Mutating a nanobody against the ribonuclease VapC

A tryptophan sits on an early helix of the ribonuclease VapC from Gemmatimonadota, followed by two leucines and a short loop of glycine and glutamate. This stretch of the target combines greasy side chains, loop backbone and negative charge.

The target's sequence is: MIVYAESSAVLAWLLGEARGDEVAQALGGAERIVASDLTLVECERVLIRAWSSGLLSEAARADQGAHLSRAAARWTILTLDEAVTERARRPFPLEPVRTLDALHLACALVARSAAPDVAVLSLDQHVLENATRLGFEVLP

The starting binder, a nanobody, is: QVQLVESGGGLVQAGGSLRLSCAASGFTVSFANMYWYRQAPGKEREWVAAIRLLGGKTEYADSVKGRFTISRDNAKNTVYLQMNSLKPEDTAVYYCYVNRFGPYWGQGTQVTVSA

A model of the two together, with the target as the first chain:
Amino acid sequence: MIVYAESSAVLAWLLGEARGDEVAQALGGAERIVASDLTLVECERVLIRAWSSGLLSEAARADQGAHLSRAAARWTILTLDEAVTERARRPFPLEPVRTLDALHLACALVARSAAPDVAVLSLDQHVLENATRLGFEVLP
Amino acid sequence: QVQLVESGGGLVQAGGSLRLSCAASGFTVSFANMYWYRQAPGKEREWVAAIRLLGGKTEYADSVKGRFTISRDNAKNTVYLQMNSLKPEDTAVYYCYVNRFGPYWGQGTQVTVSA
């Protein structure tokens, strides 16, 4: 099973939230993990915001960023190229869809075009509902 | 190599107090959400308390709220559970837990509260 990891899931896993255990199990069971440049940017922006608002020390932010980089080095990272952006400009089954969620769903569709056994891993209910309507298996 | 080592358990009479310690190595305790769980004989392991990475916020199970306090000492890389007003139903093995790219549990420390 190839797994597309959407940012909400990666963040829960990265920050050690309670639901991060479910995400860790799904990532551990995957033959290959796919994410996107959007995933990496979103995760880093969350860490930066937590630091700038006083919820996270600079050292803790750097530690979390280093851990993300080490994990992502073993993932397949999609760029937000023309195939992704063109698909994200079209409707999804359960509109309205926020721009960032549309980009994630488009990345999942592009991943499935190359490997038809792709599941979507997310903790965002609207992303999961759209992924289900698009014919993906969903995780956790 | 993440390791968690609990200590401070023992036998105490009802109404007494104990402080548990969880010495961590392989990571900095302030860089993770840190948790205490407990497991009484014949029961499932249950959550007791947490201290959060974000802002150091503390949270407690309803059964211990107001009696137990979780804290951390970053210089010693240690998390504490101060347990006051102990009751026989607090008798359990207490575990320190962290989810840091996977679950890590300590070996546990026994707390026994006699009537």
């Amino acid at each position: 099973m190839i797994v597309y990891a959407e940012s909400s899931a990666v963040l829960a896993w990265l920050l050690g939230e309670a639901r991060g255990d479910e995400v860790a199990q799904a990532l551990g069971g995957a033959e290959r993990i796919v994410a996107s440049d959007l995933t990496l940017v979103e995760c880093e922006r969350v860490l930066i915001r937590a630091w700038s608002s006083g919820l996270l020390s600079e050292a803790a932010r750097a530690d979390q960023g280093a851990h993300l980089s080490r994990a992502a080095a073993r993932w397949t990272i999609l760029t937000l190229d023309e195939a992704v952006t063109e698909r994200a400009r079209r409707p999804f089954p359960l509109e309205p869809v926020r721009t960032l969620d549309a980009l994630h769903l488009a990345c999942a569709l592009v991943a499935r075009s190359a490997a038809p056994d792709v599941a979507v891993l997310s903790l965002d209910q609207h992303v999961l509902e759209n992924a289900t309507r698009l014919g993906f298996e969903v995780l956790p | 190599q993440v390791q968690l080592v609990e200590s401070g358990g023992g036998l105490v009479q009802a109404g007494g107090s104990l402080r548990l310690s969880c010495a961590a190595s392989g990571f900095t305790v302030s860089f993770a959400n840190m948790y205490w769980y407990r497991q009484a004989p014949g029961k499932e392991r249950e959550w007791v308390a947490a201290i959060r990475l974000l802002g150091g916020k503390t949270e407690y199970a309803d059964s211990v709220k107001g009696r137990f306090t979780i804290s951390r000492d970053n210089a010693k890389n240690t998390v504490y559970l101060q347990m006051n007003s102990l009751k026989p139903e607090d008798t359990a093995v207490y575990y320190c837990y962290v989810n840091r790219f996977g679950p890590y549990w300590g070996q546990g420390t026994q707390v026994t509260v006699s009537a």

Every structure and every change in binding described here comes from prediction, and none has been measured. Residues are numbered sequentially along each chain, without an antibody scheme. Each mutant is made from the running best, initially the starting nanobody, and compared with it.

Suppose someone swaps L54F into the binder's CDR2 loop and F101L and P103A into CDR3. Would that be a predicted upgrade for binding? No, a downgrade. CDR2 gains an aromatic ring, while CDR3 loses one along with a rigid proline. Neither the starting nanobody nor this mutant can be placed reliably on the target, so contacts cannot explain the result.

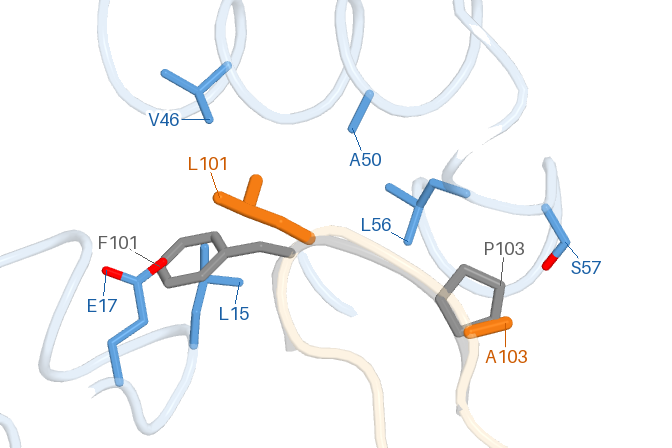
F101L and P103A near target L15, E17, V46 and L56, with the old binder laid onto the new pose, old side chains gray, new ones orange and target residues blue. In every panel, a dashed line is a polar contact in that particular model; the description keeps to bonds found in a majority of the models.

Is the mutant with L53R and N99F predicted to be worse at binding than the running best? Yes, worse. A greasy CDR2 residue becomes positively charged, and a small polar CDR3 residue becomes aromatic. The binding mode remains uncertain, and either mutation could be responsible.

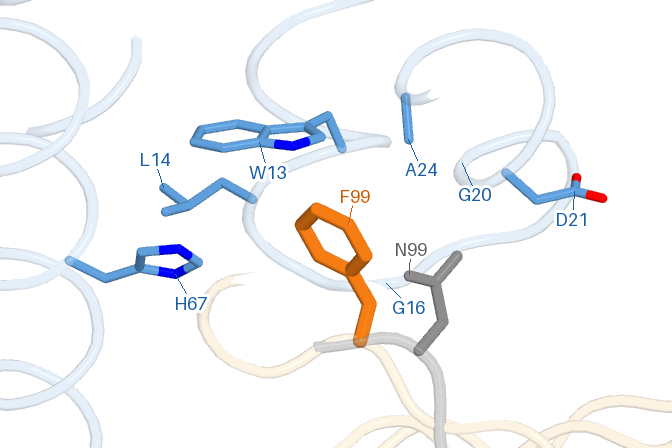
N99F, with target W13, G16, G20, D21 and A24.

What are F31Y and G55D likely to do to predicted binding? Likely diminish it. The first adds a hydroxyl to a CDR1 ring, and the second puts an acid in place of a flexible CDR2 glycine. There is no trustworthy model of the complex to show which matters.

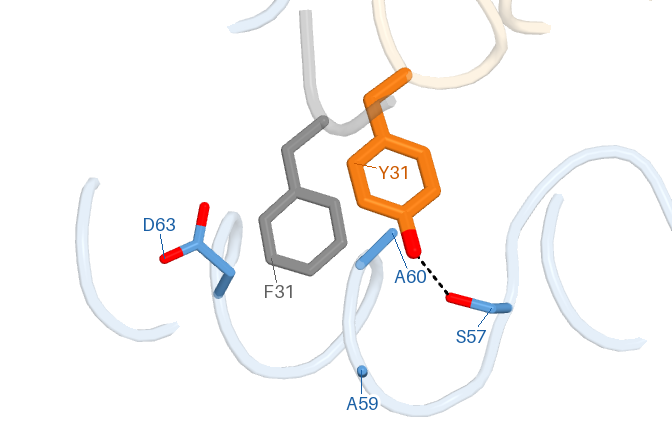
F31Y, with target S57, A59, A60 and D63.

Does Y35H raise computed binding? It doesn't; it lowers it. This CDR1 mutation trades tyrosine for a smaller, more polar ring. It is the only change, so the loss belongs to it, though the nanobody's placement is too doubtful to supply a reason.

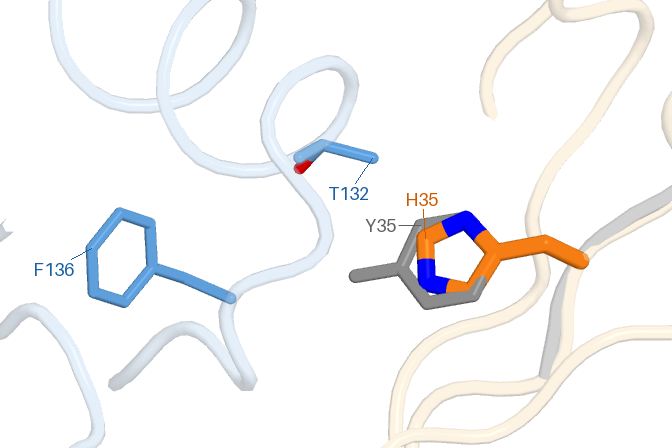
Y35H near target T132 and F136, with the old binder laid onto the new pose.

Suppose F101H goes in alone. Would the modelled binding get an upgrade? No, a downgrade. Histidine keeps a ring at this CDR3 position but makes it more polar. That may point to a preference for a hydrophobic side chain, although no dependable contacts back up the inference.

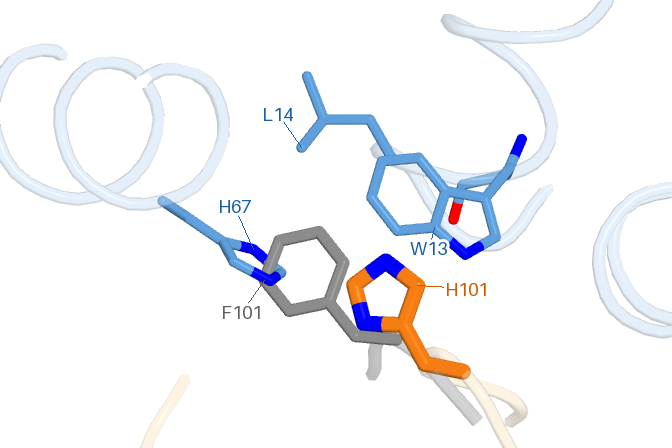
F101H, with target W13, L14 and H67.

Is the mutant carrying F31N and L54Y expected to bind worse than the running best? Yes, worse. CDR1 gives up a hydrophobic ring for a small amide, and CDR2 takes on a bulky tyrosine. Again the model settles on no clear arrangement, leaving the cause open.

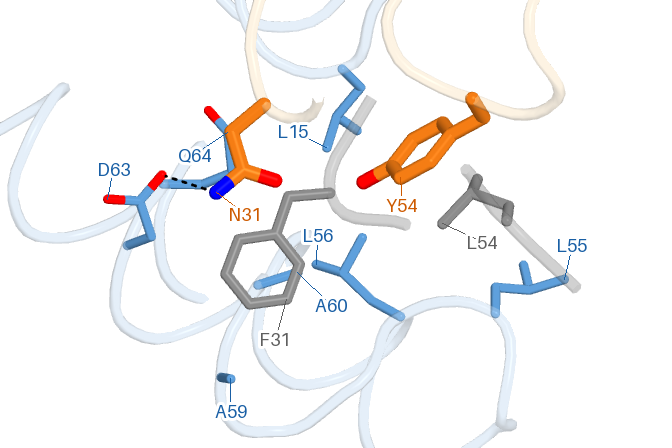
F31N and L54Y, with target L15, L55, L56, A60 and D63.

What are N33V, L54F and G55E likely to do to computed binding? Likely diminish it. CDR1 loses a hydrogen-bonding side chain, while CDR2 gains bulk and negative charge. This mutant also lacks a credible placement, and the starting nanobody remains the running best.

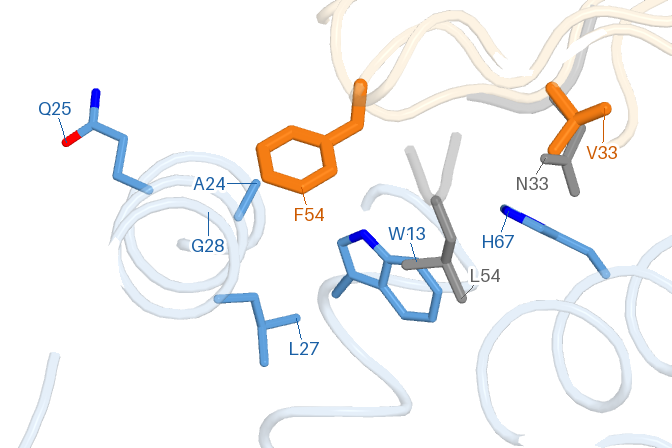
L54F and N33V near target W13, A24, Q25 and H67, with the old binder laid onto the new pose.

Do N33S and F101M raise predicted binding? They do, and both carry forward into a new running best. The nanobody now has a well-defined place on the target. In CDR1, S33 hydrogen-bonds to the backbone of target L15, and in CDR3, M101 lies against target W13, H67 and A71.

Serine offers a hydroxyl on a very short side chain, which plausibly suits a close approach to backbone. Methionine is hydrophobic but unbranched and flexible, so it may fit beside the target's rings better than phenylalanine, leucine or histidine. Because the mutations arrive together, neither can claim the gain alone.

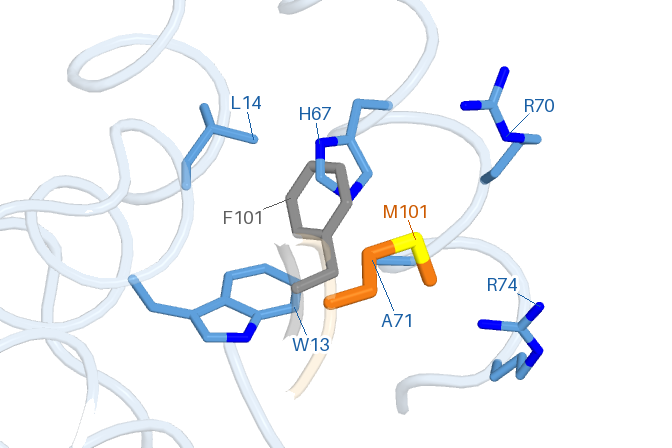
F101M, with target W13, L14, H67 and A71.

Suppose someone swaps in R52Y and R100T. Would that be an upgrade for predicted binding? No, a large downgrade. In the running best, R52 of CDR2 only grazes target G16, E17 and A18, but R100 of CDR3 forms a salt bridge with target D63 and rests on H67. The mutant can no longer be placed reliably. Removing two positive charges beside target acids is a plausible cause, though their separate effects are unknown.

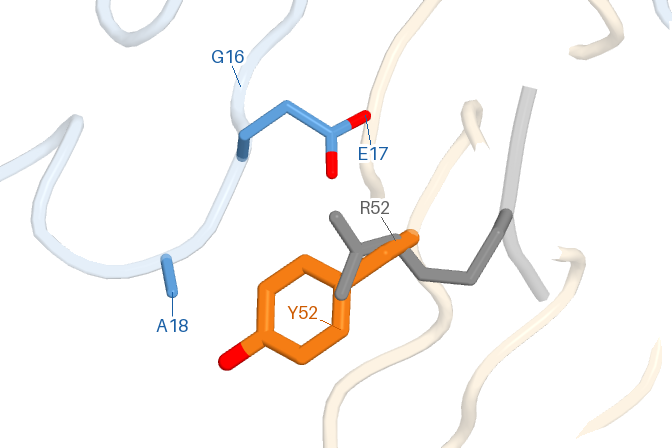
R52Y, with target G16, E17 and A18.

Is the mutant with S33D and L53F modelled as worse at binding than the running best? Yes, far worse. Beforehand, binder S33 bonds to the backbone of target L15, and binder L53 sits against target L56 and Q64. Afterward, no clear binding mode survives. Aspartate may be repelled by the nearby target E17, and phenylalanine may be too large for the leucine's space.

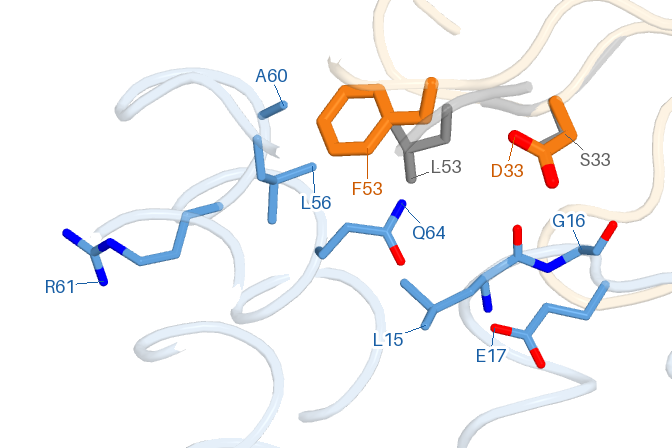
L53F and S33D near target L15, E17, L56 and Q64, with the mutant laid onto the earlier design's pose.

What are Y35H, N99L and P103Q likely to do to modelled binding? Likely enhance it, and all three join the running best. Binder Y35 had a hydrogen bond to the backbone of target G16, a residue that H35 only brushes. In CDR3, N99 had one to the backbone of target G20, whereas L99 nestles against target W13, G16, G20 and A24. Binder Q103 reaches target A24, where proline had no lasting contact.

Elsewhere, binder M101 gains a backbone hydrogen bond to target W13 and contact with R70, while binder L54 loses touch with target L55. A closer CDR3 fit may outweigh the lost hydrogen bonds. Y35H alone lowers the starting nanobody's predicted binding, so here it either behaves differently or is offset by its companions.

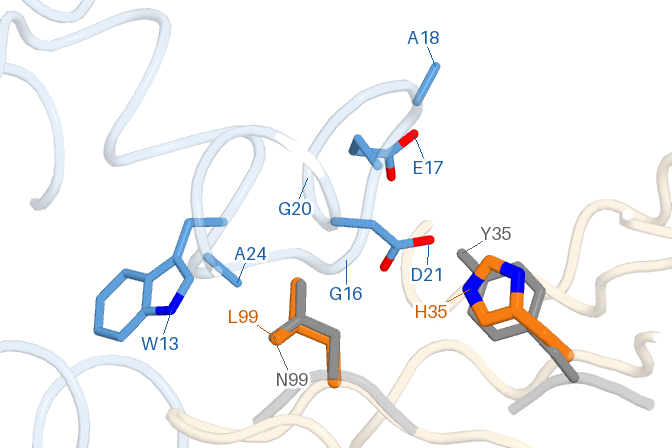
N99L and Y35H, with target W13, G16, E17, G20 and A24.

Do L53V and L54I raise computed binding? They do, and the pair is kept. Both CDR2 leucines leaned on target L56, with L53 also touching target Q64. Now V53 meets target L15, and I54 fits against target L15, A50 and L55. The side chains stay hydrophobic but branch closer to the backbone, so the shared gain probably reflects a better match in shape to this greasy patch.

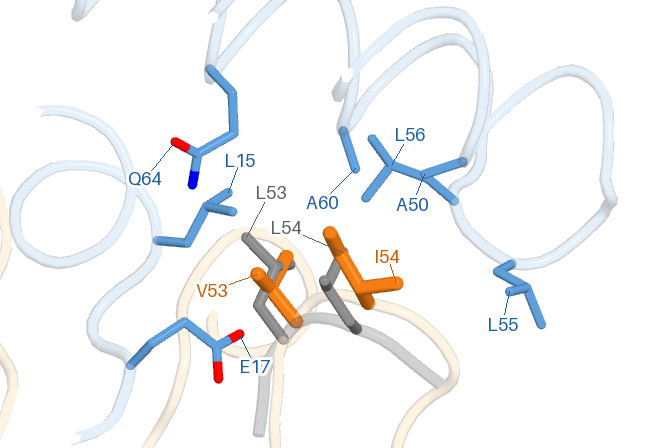
L54I and L53V, with target L15, A50, L55, L56 and Q64.

Suppose I54F and M101F go in next. Would that be a predicted upgrade? No, a steep downgrade. Binder F54 keeps isoleucine's contacts with target L15 and A50, loses L55, and adds V46, L47 and L56. Binder F101 touches target H67, R70 and A71, but loses both the packing and the backbone hydrogen bond that methionine had with target W13.

Reaching more residues evidently need not mean a better fit. The rigid rings may displace the loops, and losing target W13 may be especially costly, but the two mutations cannot be separated.

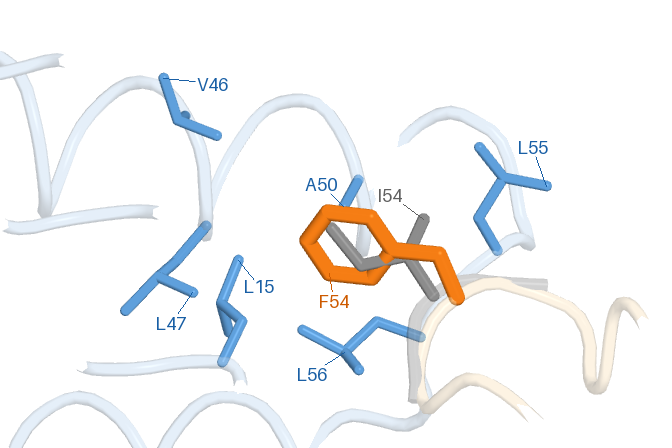
I54F, with target L15, V46, L47, A50, L55 and L56.

Is the R52P mutant predicted to bind worse than the running best? Yes, far worse. By this stage binder R52 forms a salt bridge with target E17, and with proline the nanobody's position becomes uncertain. Proline removes the charge and also constrains the backbone at the start of CDR2, so both the lost pairing and an altered loop shape may contribute.

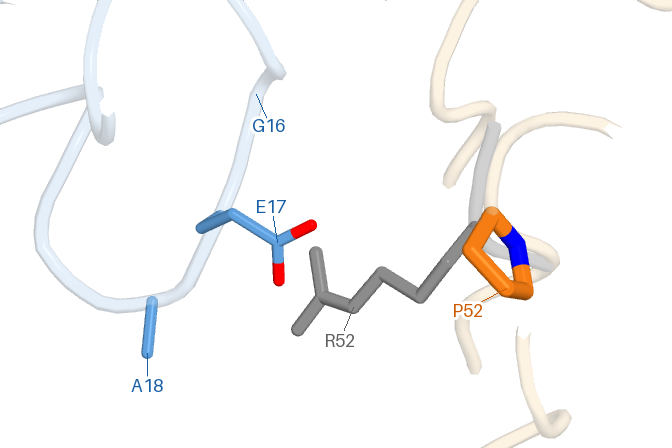
R52P near target G16, E17 and A18, with the mutant laid onto the earlier design's pose.

What is Y97P likely to do to predicted binding? Likely enhance it, and this mutant becomes the running best. At the base of CDR3, Y97 touched and hydrogen-bonded to target D21, while P97 makes no consistent contact, so the local contacts do not explain the gain.

Other residues do shift. Binder S33 now bonds to target L15 through its own backbone, replacing its earlier bond, and gains a hydrogen bond to target E17, which binder H35 also comes to rest against. Binder S33 loses contact with target G16, and binder L99 with target W13. Proline may act indirectly, letting CDR1 sit more favorably on the target's loop.

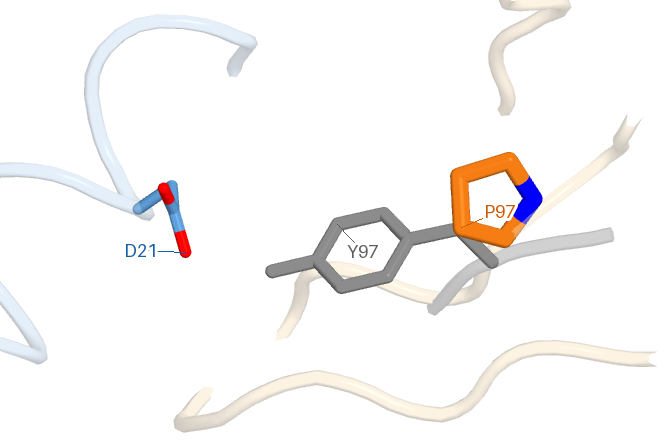
Y97P, with target D21.

Do V53Y, G55A and R100M raise modelled binding? They don't; they lower it sharply. In the running best, V53 touches target L15, G55 shares a backbone-to-backbone hydrogen bond with target L55, and R100 lies along target L14 while pairing with D63. The mutant has no dependable placement. Tyrosine may crowd the patch, alanine may disfavor a backbone shape that glycine allows, and methionine cannot form a salt bridge. Any of these could contribute.

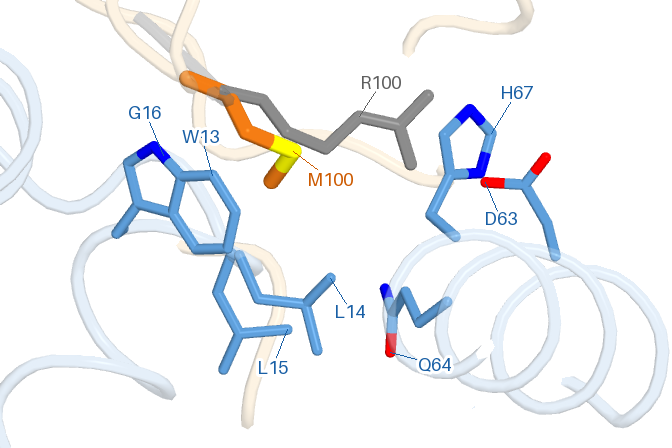
R100M near target L14, D63, Q64 and H67, with the mutant laid onto the earlier design's pose.

Suppose someone swaps in H35K and V53L. Would that be an upgrade for computed binding? No, a large downgrade. Binder H35 bonded to the backbone of target G16 and rested on E17 and A18. K35 instead bonds to the backbone of target E17 and forms a salt bridge with target D21, which also gains a hydrogen bond from binder Y37. At binder position 53, leucine gives up valine's contact with target L15 and returns to L56 and Q64.

Meanwhile, binder S33 reverts to its earlier contacts with target L15 and G16, losing the backbone-to-backbone bond and its bond to E17, and binder R100 comes away from target L14. The new salt bridge apparently cannot make up for the disturbed fit around it.

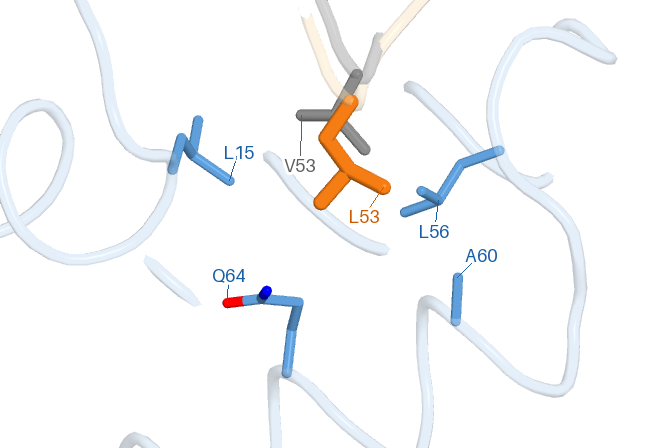
V53L, with target L15, L56, A60 and Q64.

The best design overall is the mutant that adds Y97P to the previously retained N33S, Y35H, L53V, L54I, N99L, M101 from F101M, and P103Q. It is predicted to bind far better than the starting nanobody, and its interface is modelled with confidence.

Its sequence is: QVQLVESGGGLVQAGGSLRLSCAASGFTVSFASMHWYRQAPGKEREWVAAIRVIGGKTEYADSVKGRFTISRDNAKNTVYLQMNSLKPEDTAVYYCPVLRMGQYWGQGTQVTVSA

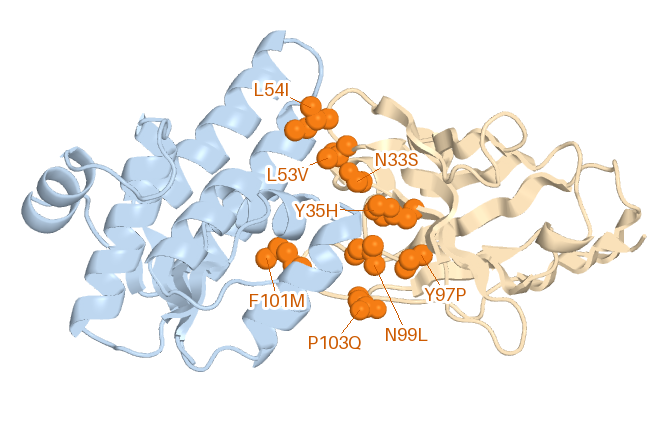
The whole final complex, with the target pale blue, the binder pale orange and the side chains that differ from the start as orange spheres.

The predictions favor a binder that follows the target closely from W13 to A18, bonding to its backbone as well as covering its side chains. Flexible, hydrophobic methionine at binder position 101 lies against target W13, L14 and H67 and pairs backbone to backbone with W13. A small serine at binder position 33 bonds to target L15 and E17, and histidine at 35, in this setting, bonds to the backbone of target G16. In CDR3, L99 covers target G16, Q103 ends up hydrogen-bonded to target D21, and P97 seems to help indirectly.

On the target's hydrophobic patch of L15, A50 and L55, the predictions favor compact, branched side chains at binder positions 53 and 54, followed by glycine at 55 for a backbone hydrogen bond. They also favor keeping binder R52 and R100 opposite target E17 and D63, respectively, and the ring of binder F31 against target A59, A60 and D63.

The binder changes they disfavor are aromatic rings at 53, 54 and 101, an acid at 33, lysine at 35, and replacement of F31, G55 or either arginine. Most of these warnings come from mutations made in groups, so they are firmer for the combinations than for any single position.